# Fitting a minibinder to the COQ10 START domain

How does a small, highly charged protein grip a mostly greasy surface? This site on the target offers a helical stretch rich in valine and leucine, flanked by nonpolar loops, with an arginine and an aspartate to one side. A binder has to cover the hydrocarbon while keeping its own charges near water or a suitable partner.

The target is the coenzyme Q-binding protein COQ10 START domain-containing protein from Diaporthales, and the sequence here may be one domain of it.

Target: MASTKAANFTTSTPPVPRDCNGSIAPQPIATPTYGPGGSFTIRCSTNISAPPDAVFAVLTDYSRWPEWNRFVRKATVNPDDLPSQGDNTDATTIRKDMRLTFDVHMDPLDPESSPRKEHMFVTTLEPYEAVKGAEGKGWRIAWKSTGYPSLALRSERVQEFVDDGNGNTEYTCWETMYGPLAPVVKWTVGSKLETAFQCWNEDLKKQAEEGVTT

The starting binder, 64 residues long, meets the site with two helices.

Starting design: DDDDDDDEDDEAITKAIEKIAKKLKKKSGIDGEDLLDILIRAATKLLRRKLNRDGEEAAAARRR

Here is the predicted structure of the unmutated complex.
């Protein structure tokens, strides 16, 4: 029997279902930094007809997000986190421990919407296997928000890029909100976040699949 | 500080914010992202007031 199929971090909750539209999970899902005990989780998953390395490369090239990403239309890296020595070939790639500012559009279907600036810190970026020692290579990346007092609101978004057994990708994402403002976020913009997560997954899928055919 | 105290403060802040949200929604129909922005500012103000009271209480305790 497969013994590690549900390797969803160290959480006891089930993994995000396959082909899961952007939605609030029935139970919060743990994140690497904050663990269990969240207020709520938004999750989304989709199959992408491209290898995990290709999908991961599309996501981590933040300089090209304005070309495809309706939800987060720009990412700016703190200049102190850029390579200092002329290794600028990696300057457009997200790395662990980077501080980023995202232009987040809570109305992703509106091309004229104004962004919210959200500050992020990349907490996890690593090779990832859904099944210990046997499956093809994949990736995991996570970032947490840093722009709010941690006593008020904490959040972390996690993304997993797993070979589906056919050389394509099961892409899974979730974000868990913690703290006394988390219910407020859910109550005021929960449905917008569900739509935005759906848009993110659709846009990533489209961009990654177009990259393979061209 | 103690986790129990933090949990009680979190509950009090959440309840105060919910009261503000209900009032704003009832009186003016503000909803969505605009309501979130107002509530974030209110919560930040409440947290700042709590920190000031804790500092004043600590100073008063030293004078005793």
């Amino acid at each position: 029997m497969a013994s590690t199929k549900a390797a969803n971090f160290t959480t006891s909750t089930p993994p995000v279902p396959r082909d899961c539209n952007g939605s609030i999970a029935p139970q919060p899902i743990a994140t690497p930094t904050y663990g269990p005990g969240g207020s709520f989780t938004i999750r989304c998953s989709t199959n992408i007809s491209a290898p995990p390395d290709a999908v991961f490369a599309v996501l981590t090239d933040y300089s090209r997000w304005p070309e495809w990403n309706r939800f987060v239309r720009k990412a700016t890296v703190n200049p102190d986190d850029l390579p200092s020595q002329g290794d600028n070939t990696d300057a457009t790639t997200i790395r662990k421990d980077m501080r980023l500012t995202f232009d987040v559009h809570m109305d992703p279907l509106d091309p004229e919407s104004s962004p919210r600036k959200e500050h992020m810190f990349v907490t996890t970026l690593e090779p990832y296997e859904a099944v210990k020692g046997a499956e093809g290579k994949g990736w995991r990346i996570a970032w947490k928000s840093t722009g709010y007092p941690s006593l008020a609101l904490r959040s972390e978004r996690v993304q997993e890029f797993v070979d589906d057994g056919n050389g394509n990708t099961e892409y899974t994402c979730w974000e868990t909100m913690y703290g006394p403002l988390a219910p407020v976020v859910k109550w005021t913009v929960g449905s917008k976040l569900e739509t935005a997560f759906q848009c993110w997954n659709e846009d990533l899928k489209k961009q990654a699949e177009e990259g393979v055919t061209t | 500080d103690d986790d129990d105290d933090d949990d009680e403060d979190d509950e009090a802040i959440t309840k105060a914010i919910e009261k503000i949200a209900k009032k704003l929604k009832k009186k003016s129909g503000i909803d969505g992202e605009d309501l979130l922005d107002i509530l974030i500012r209110a919560a930040t103000k409440l947290l700042r007031r709590k920190l000031n009271r804790d500092g004043e209480e600590a100073a008063a305790a030293r004078r005793r």

All structures here are computed rather than measured, so every effect on binding is a prediction. Each step applies its mutations to the best design so far.

## Step 1: Position 33

We begin with arginine in place of the binder's Glu33. This glutamate, on the second helix, rests against the target's Met106 and forms a salt bridge with its Arg116, although the like-charged Asp107 is also close.

Predicted binding goes down, and the model finds no dependable placement for the binder. Reversing the charge might suit Asp107, but it probably turns the attraction to Arg116 into repulsion. Glu33 stays.

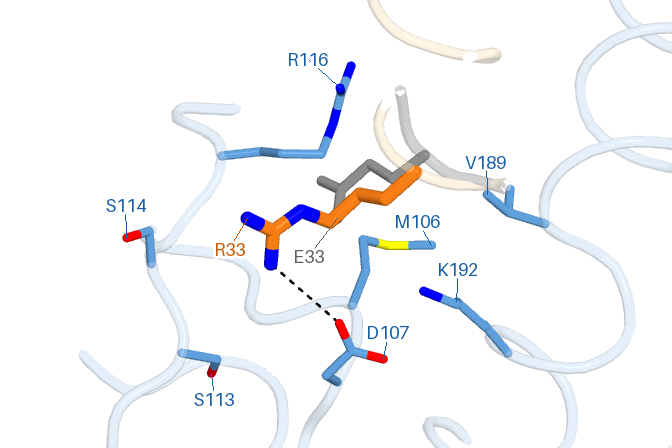
Arginine in place of Glu33 near Met106, Asp107 and Arg116, with the old side chain gray, the new one orange and target residues blue. Only one of the repeated predictions is pictured each time, with dashes for its possible hydrogen bonds; the text follows the consensus of the predictions, so the two can differ.

## Step 2: Position 33 again

Next comes tyrosine in place of Glu33, the same partner of the target's Met106 and Arg116.

Binding after this mutation is predicted to be reduced, again without a reliable pose. An aromatic ring can lie against methionine or arginine, but it carries no charge, so the lost salt bridge is a plausible cause of both results.

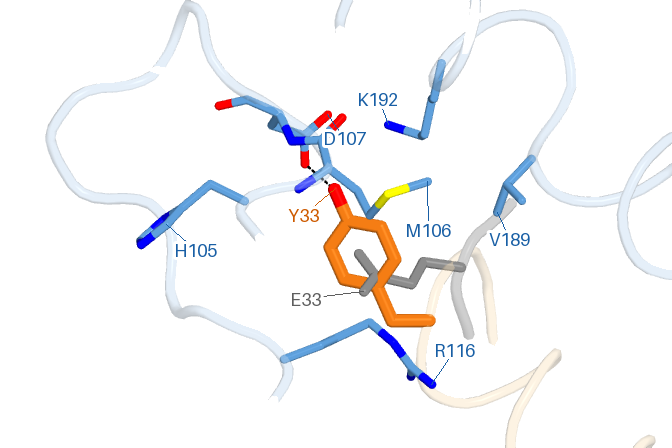
Tyrosine in place of Glu33, with the target's Met106, Asp107 and Arg116.

## Step 3: Positions 32, 33 and 43

This step puts glutamine in place of Gly32, glutamine in place of Glu33 and tryptophan in place of Ala43. The loop glycine grazes the target's Thr188 and Val189, the glutamate pairs with Arg116, and the alanine sits against Leu181.

In the model, this binder underperforms the best design so far, and its position is uncertain. Lost charge or added bulk could be responsible; the mutations cannot be judged separately.

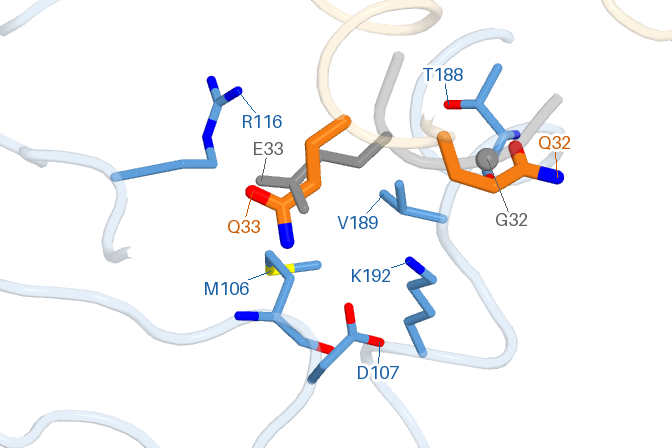
Glutamines in place of Gly32 and Glu33, near the target's Met106, Arg116, Thr188 and Val189.

## Step 4: Position 6

Here we have tyrosine in place of Asp6, a first-helix residue with no steady target contact.

The variant is expected to bind about on par with the best design so far. Tyrosine finds no lasting partner either, presumably because it is out of reach of the target. Asp6 is retained.

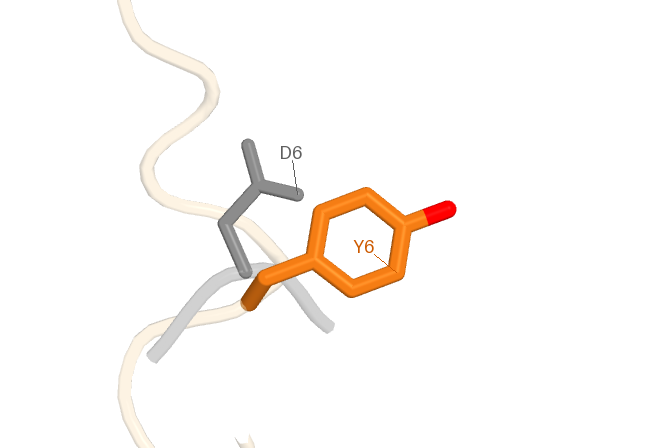
Tyrosine in place of Asp6, with no target residue close enough to draw.

## Step 5: Position 36

The mutation is proline in place of Leu36, which nestles against the target's Val185, Thr188 and Val189 from the second helix.

The predicted advantage goes to the best design so far, and the variant has no well-defined pose. Proline has less reach than leucine and cannot donate a backbone hydrogen bond, so it likely both spoils the fit and strains the helix.

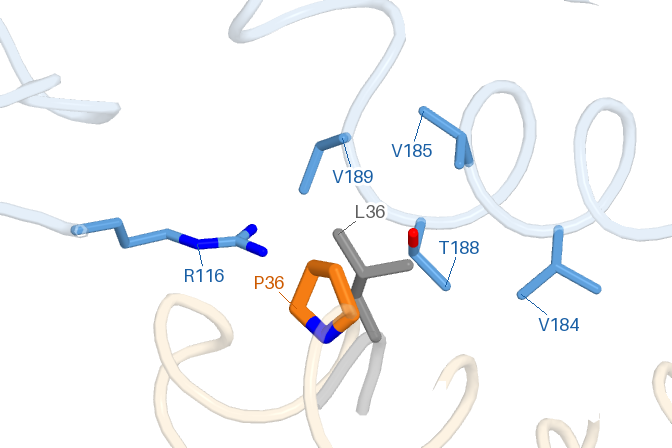
Proline in place of Leu36, facing the target's Val185, Thr188 and Val189.

## Step 6: Positions 10, 33 and 35

This variant has asparagine in place of Asp10, aspartate in place of Glu33 and threonine in place of Leu35. The original residues touch the target at Pro180, at Met106 and Arg116, and at Thr188, respectively.

Computed binding drops, with no trustworthy arrangement of the complex. Aspartate keeps the negative charge but may be too short to serve Arg116 as well. Either of the other mutations could equally be the cause.

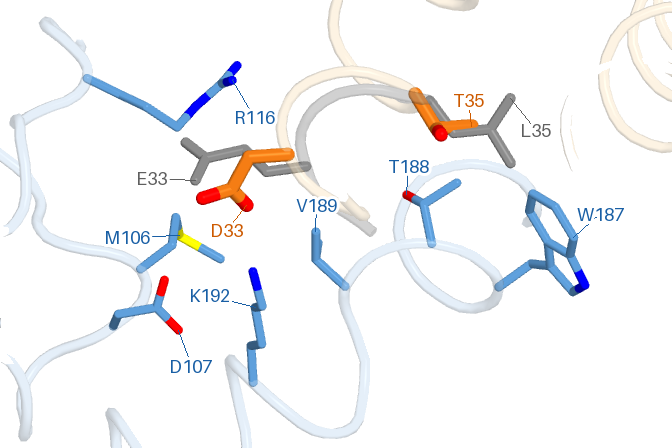
Aspartate in place of Glu33 and threonine in place of Leu35, near the target's Arg116, Trp187 and Thr188.

## Step 7: Position 1

At the binder's N-terminus comes serine in place of Asp1, which makes no persistent contact with the target.

Predicted binding is essentially unchanged. Serine also stays clear of the target, suggesting that this one charge matters little to the interface. The mutation is not carried forward.

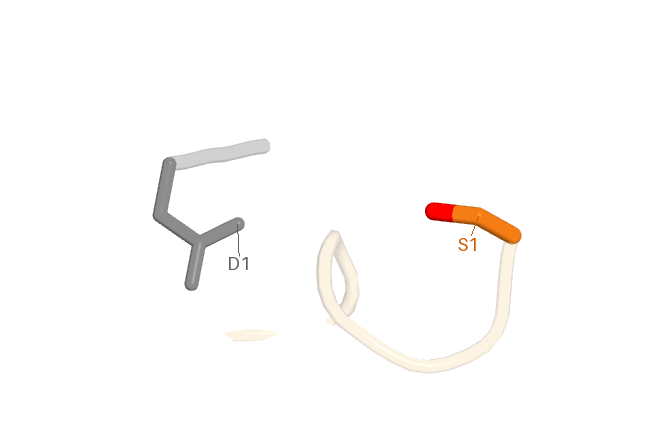
Serine in place of Asp1, with the old binder laid onto the new pose and no target residue near enough to show.

## Step 8: Positions 10, 21 and 40

Now we have phenylalanine in place of Asp10, isoleucine in place of Ala21 and tyrosine in place of Ile40. On the target, Asp10 meets Pro180, Ala21 meets Trp187, and Ile40 lies against Tyr148 and Leu181.

The modelled binder falls short of the best design so far and cannot be placed with any certainty. Each new side chain is larger, so crowding is plausible, though no single position can be blamed.

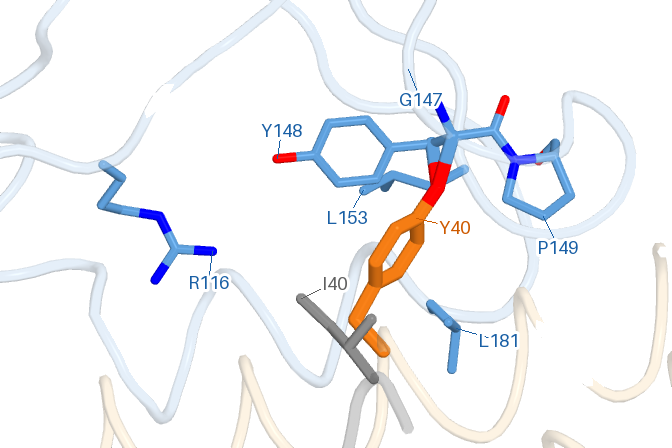
Tyrosine in place of Ile40, beside the target's Tyr148, Pro149 and Leu181.

## Step 9: Position 35

This step tries tryptophan in place of Leu35, which leans on the target's Thr188.

The variant is expected to bind more weakly, and no convincing pose emerges. Both residues are hydrophobic, so shape is the likelier issue: a broad, rigid ring may not fit where leucine does. Leu35 remains.

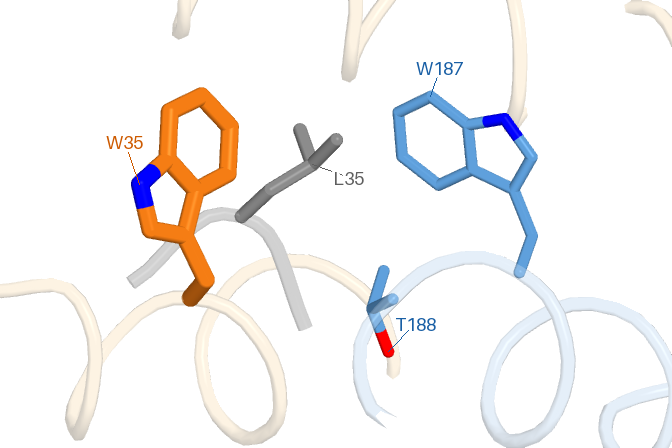
Tryptophan in place of Leu35, next to the target's Trp187 and Thr188.

## Step 10: Positions 33, 35 and 36

Here the binder takes leucine in place of Glu33, tyrosine in place of Leu35 and glutamine in place of Leu36. The originals supply a salt bridge to the target's Arg116 and packing against Met106, Val185, Thr188 and Val189.

The prediction favors the best design so far, leaving the variant's placement unresolved. Removing a charge, adding a ring and offering a polar amide to valines could each contribute.

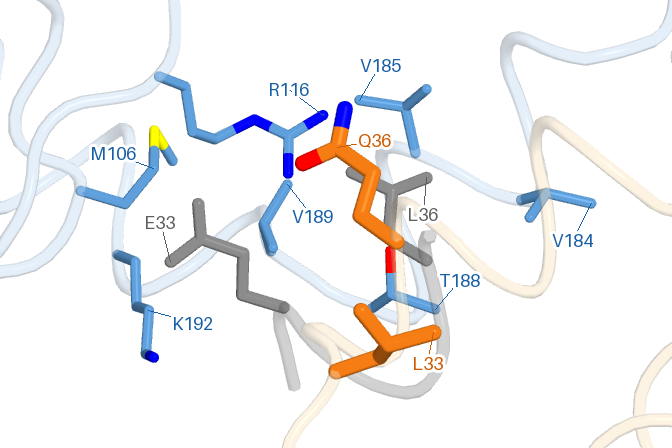
Leucine in place of Glu33 and glutamine in place of Leu36, with the target's Arg116, Val185 and Val189.

## Step 11: Position 44

Farther along the second helix comes isoleucine in place of Thr44, which has no steady hold on the target.

Predicted binding goes up. Ile44 now touches Pro149 in a target loop. Isoleucine is branched like threonine but longer and without the hydroxyl, which probably suits the nonpolar proline ring. This becomes the best design so far.

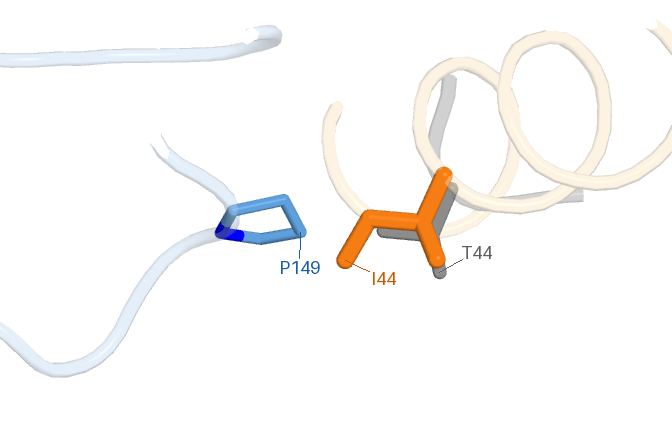
Isoleucine in place of Thr44, beside the target's Pro149.

## Step 12: Position 17

On the first helix we try leucine in place of Ile17, which sits against the target's Val184.

Binding is predicted to improve greatly. Leu17 has the same partner, so the contacts alone do not explain the gain. Leucine branches farther from the backbone and generally favors helices more than isoleucine, so a closer fit or steadier helix is possible. Leu17 is carried forward alongside Ile44.

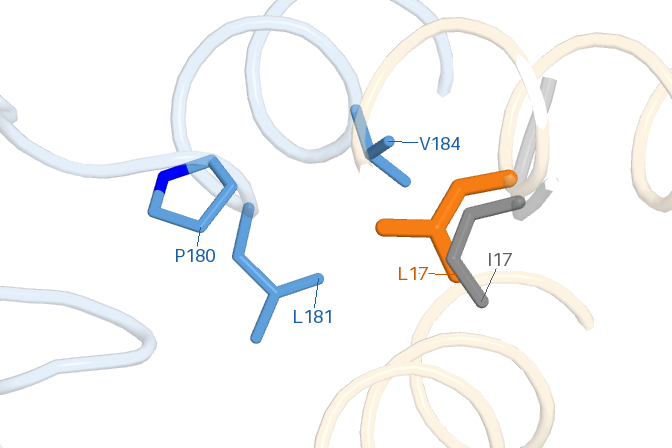
Leucine in place of Ile17, near the target's Pro180, Leu181 and Val184.

## Step 13: Positions 7, 35 and 47

This step combines alanine in place of Asp7, alanine in place of Leu35 and isoleucine in place of Leu47. Asp7 has no regular partner, while Leu35 contacts the target's Thr188 and Leu47 its Leu151 and Ala152.

As modelled, the binder underperforms the best design so far. Ala7 remains unengaged, Ile47 keeps both neighbors, and Ala35 only brushes Thr188. The binder's Asp31 gains a salt bridge to the target's Lys192, evidently without making up the difference. Thinner packing at position 35 is a reasonable suspect, though it is not isolated here. The set is dropped.

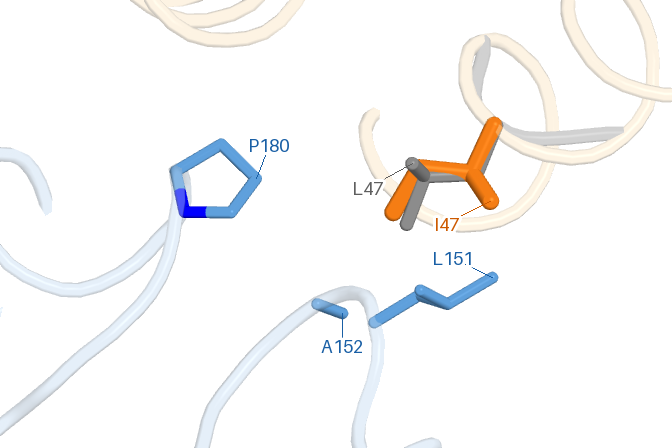
Isoleucine in place of Leu47, with the target's Leu151, Ala152 and Pro180.

## Step 14: Positions 13, 33 and 35

Next are valine in place of Ile13, methionine in place of Glu33 and alanine in place of Leu35. Ile13 rests on the target's Pro180, Glu33 engages Met106 and Arg116, and Leu35 covers Thr188.

The variant is expected to bind far more weakly, and the model settles on no credible pose. Two hydrophobic side chains shrink and a charge disappears. Each could hurt, but their shares are unknown.

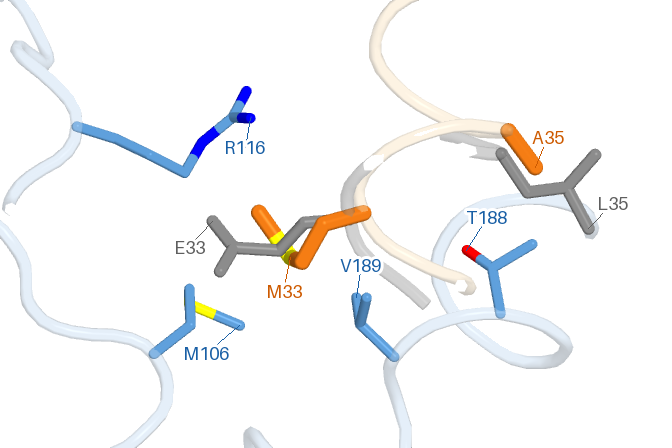
Methionine in place of Glu33 and alanine in place of Leu35, near the target's Met106, Arg116 and Thr188.

## Step 15: Position 36

We return to the second helix with phenylalanine in place of Leu36, currently in contact with the target's Val185 and Val189.

The best design so far has a large predicted advantage. Phe36 keeps Val185 but trades Val189 for Arg116 and Thr188. Elsewhere, the binder's Ile40 loses Tyr148 and its Leu47 loses Leu151. The ring may be levering the helix away from that target loop. Together with the proline result, this suggests that the position needs something close to leucine's shape.

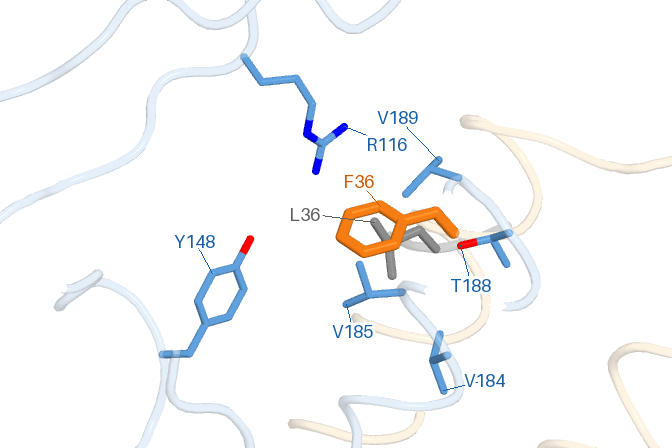
Phenylalanine in place of Leu36, among the target's Arg116, Val185, Thr188 and Val189.

## Step 16: Position 14

This mutation is alanine in place of Thr14. From the first helix, the threonine hydrogen-bonds to the backbone of the target's Pro180 and touches Pro183.

Predicted binding falls sharply. Ala14 holds neither contact, and the binder's neighboring Ile13 loses Pro180 too. Threonine probably anchors this part of the helix, offering a hydroxyl to the backbone carbonyl and some bulk for packing. Thr14 stays.

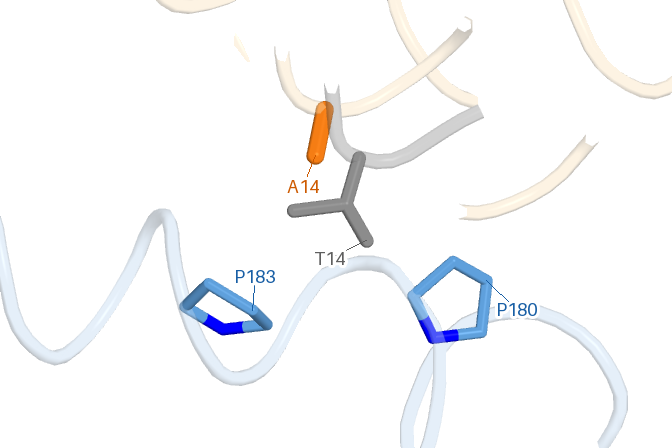
Alanine in place of Thr14, beside the target's Pro180 and Pro183.

## Step 17: Positions 7, 21 and 47

This variant carries alanine in place of Asp7, glycine in place of Ala21 and isoleucine in place of Leu47. Asp7 lacks a steady partner, Ala21 lies against the target's Trp187, and Leu47 meets Leu151 and Ala152.

Binding is predicted to improve. Ala7 makes no lasting contact, Gly21 only skims Trp187, and Ile47 retains the same partners, so the contacts offer no clear explanation. Compared with step 13, this variant keeps Leu35 and adds Gly21, and either difference could account for the opposite result. All three mutations are kept, with none individually credited.

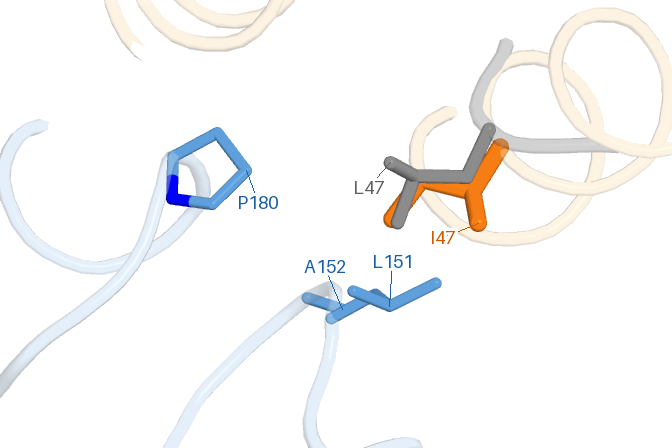
Isoleucine in place of Leu47, near the target's Leu151, Ala152 and Pro180.

## The resulting design

The variant from step 17 is the best overall, carrying Ala7, Leu17, Gly21, Ile44 and Ile47. It is predicted to bind far better than the starting design, and the model is confident of its interface.

Final design: DDDDDDAEDDEAITKALEKIGKKLKKKSGIDGEDLLDILIRAAIKLIRRKLNRDGEEAAAARRR

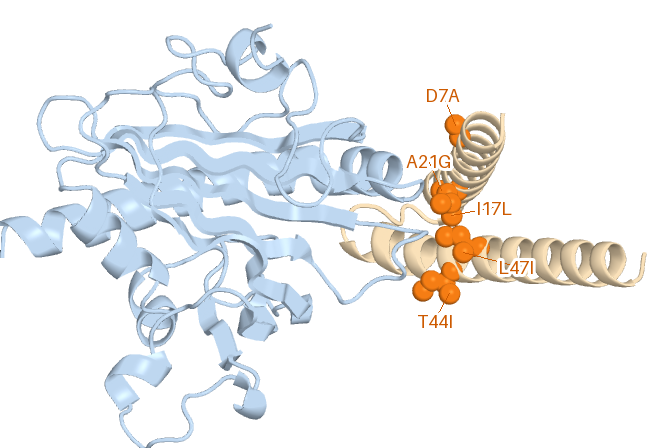
The whole final complex, with the target pale blue, the binder pale orange and side chains that differ from the start as orange spheres.

## What this target wants from a binder

The predictions favor medium-sized aliphatic side chains along the target's helical stretch. The binder's Leu17 and Leu39 meet Val184, Leu36 meets Val185 and Val189, and Leu35 meets Trp187 and Thr188, with Lys22 also lying on Trp187.

The same chemistry appears to suit the neighboring target loop. The binder's Ile40 contacts Tyr148 as well as the helical Leu181, Ile44 reaches Pro149, Ile47 covers Leu151 and Ala152, and Leu51 adds to the packing on Leu151.

The models also favor two polar anchors. One is Thr14, hydrogen-bonded to the backbone of the target's Pro180, with the binder's Asp10 and Ile13 against the same proline. The other is the acidic pair Glu33 and Asp37 at the target's Arg116. Every variant that replaces Glu33 fares worse in prediction, even with the target's Asp107 nearby.

The changes to avoid, by these predictions, are large rings at positions 35 and 36, proline at 36, alanine at 14, loss of the glutamate at 33 and, less certainly, a small residue at 35. The substitutions tried at positions 1 and 6, away from the interface, make little computed difference.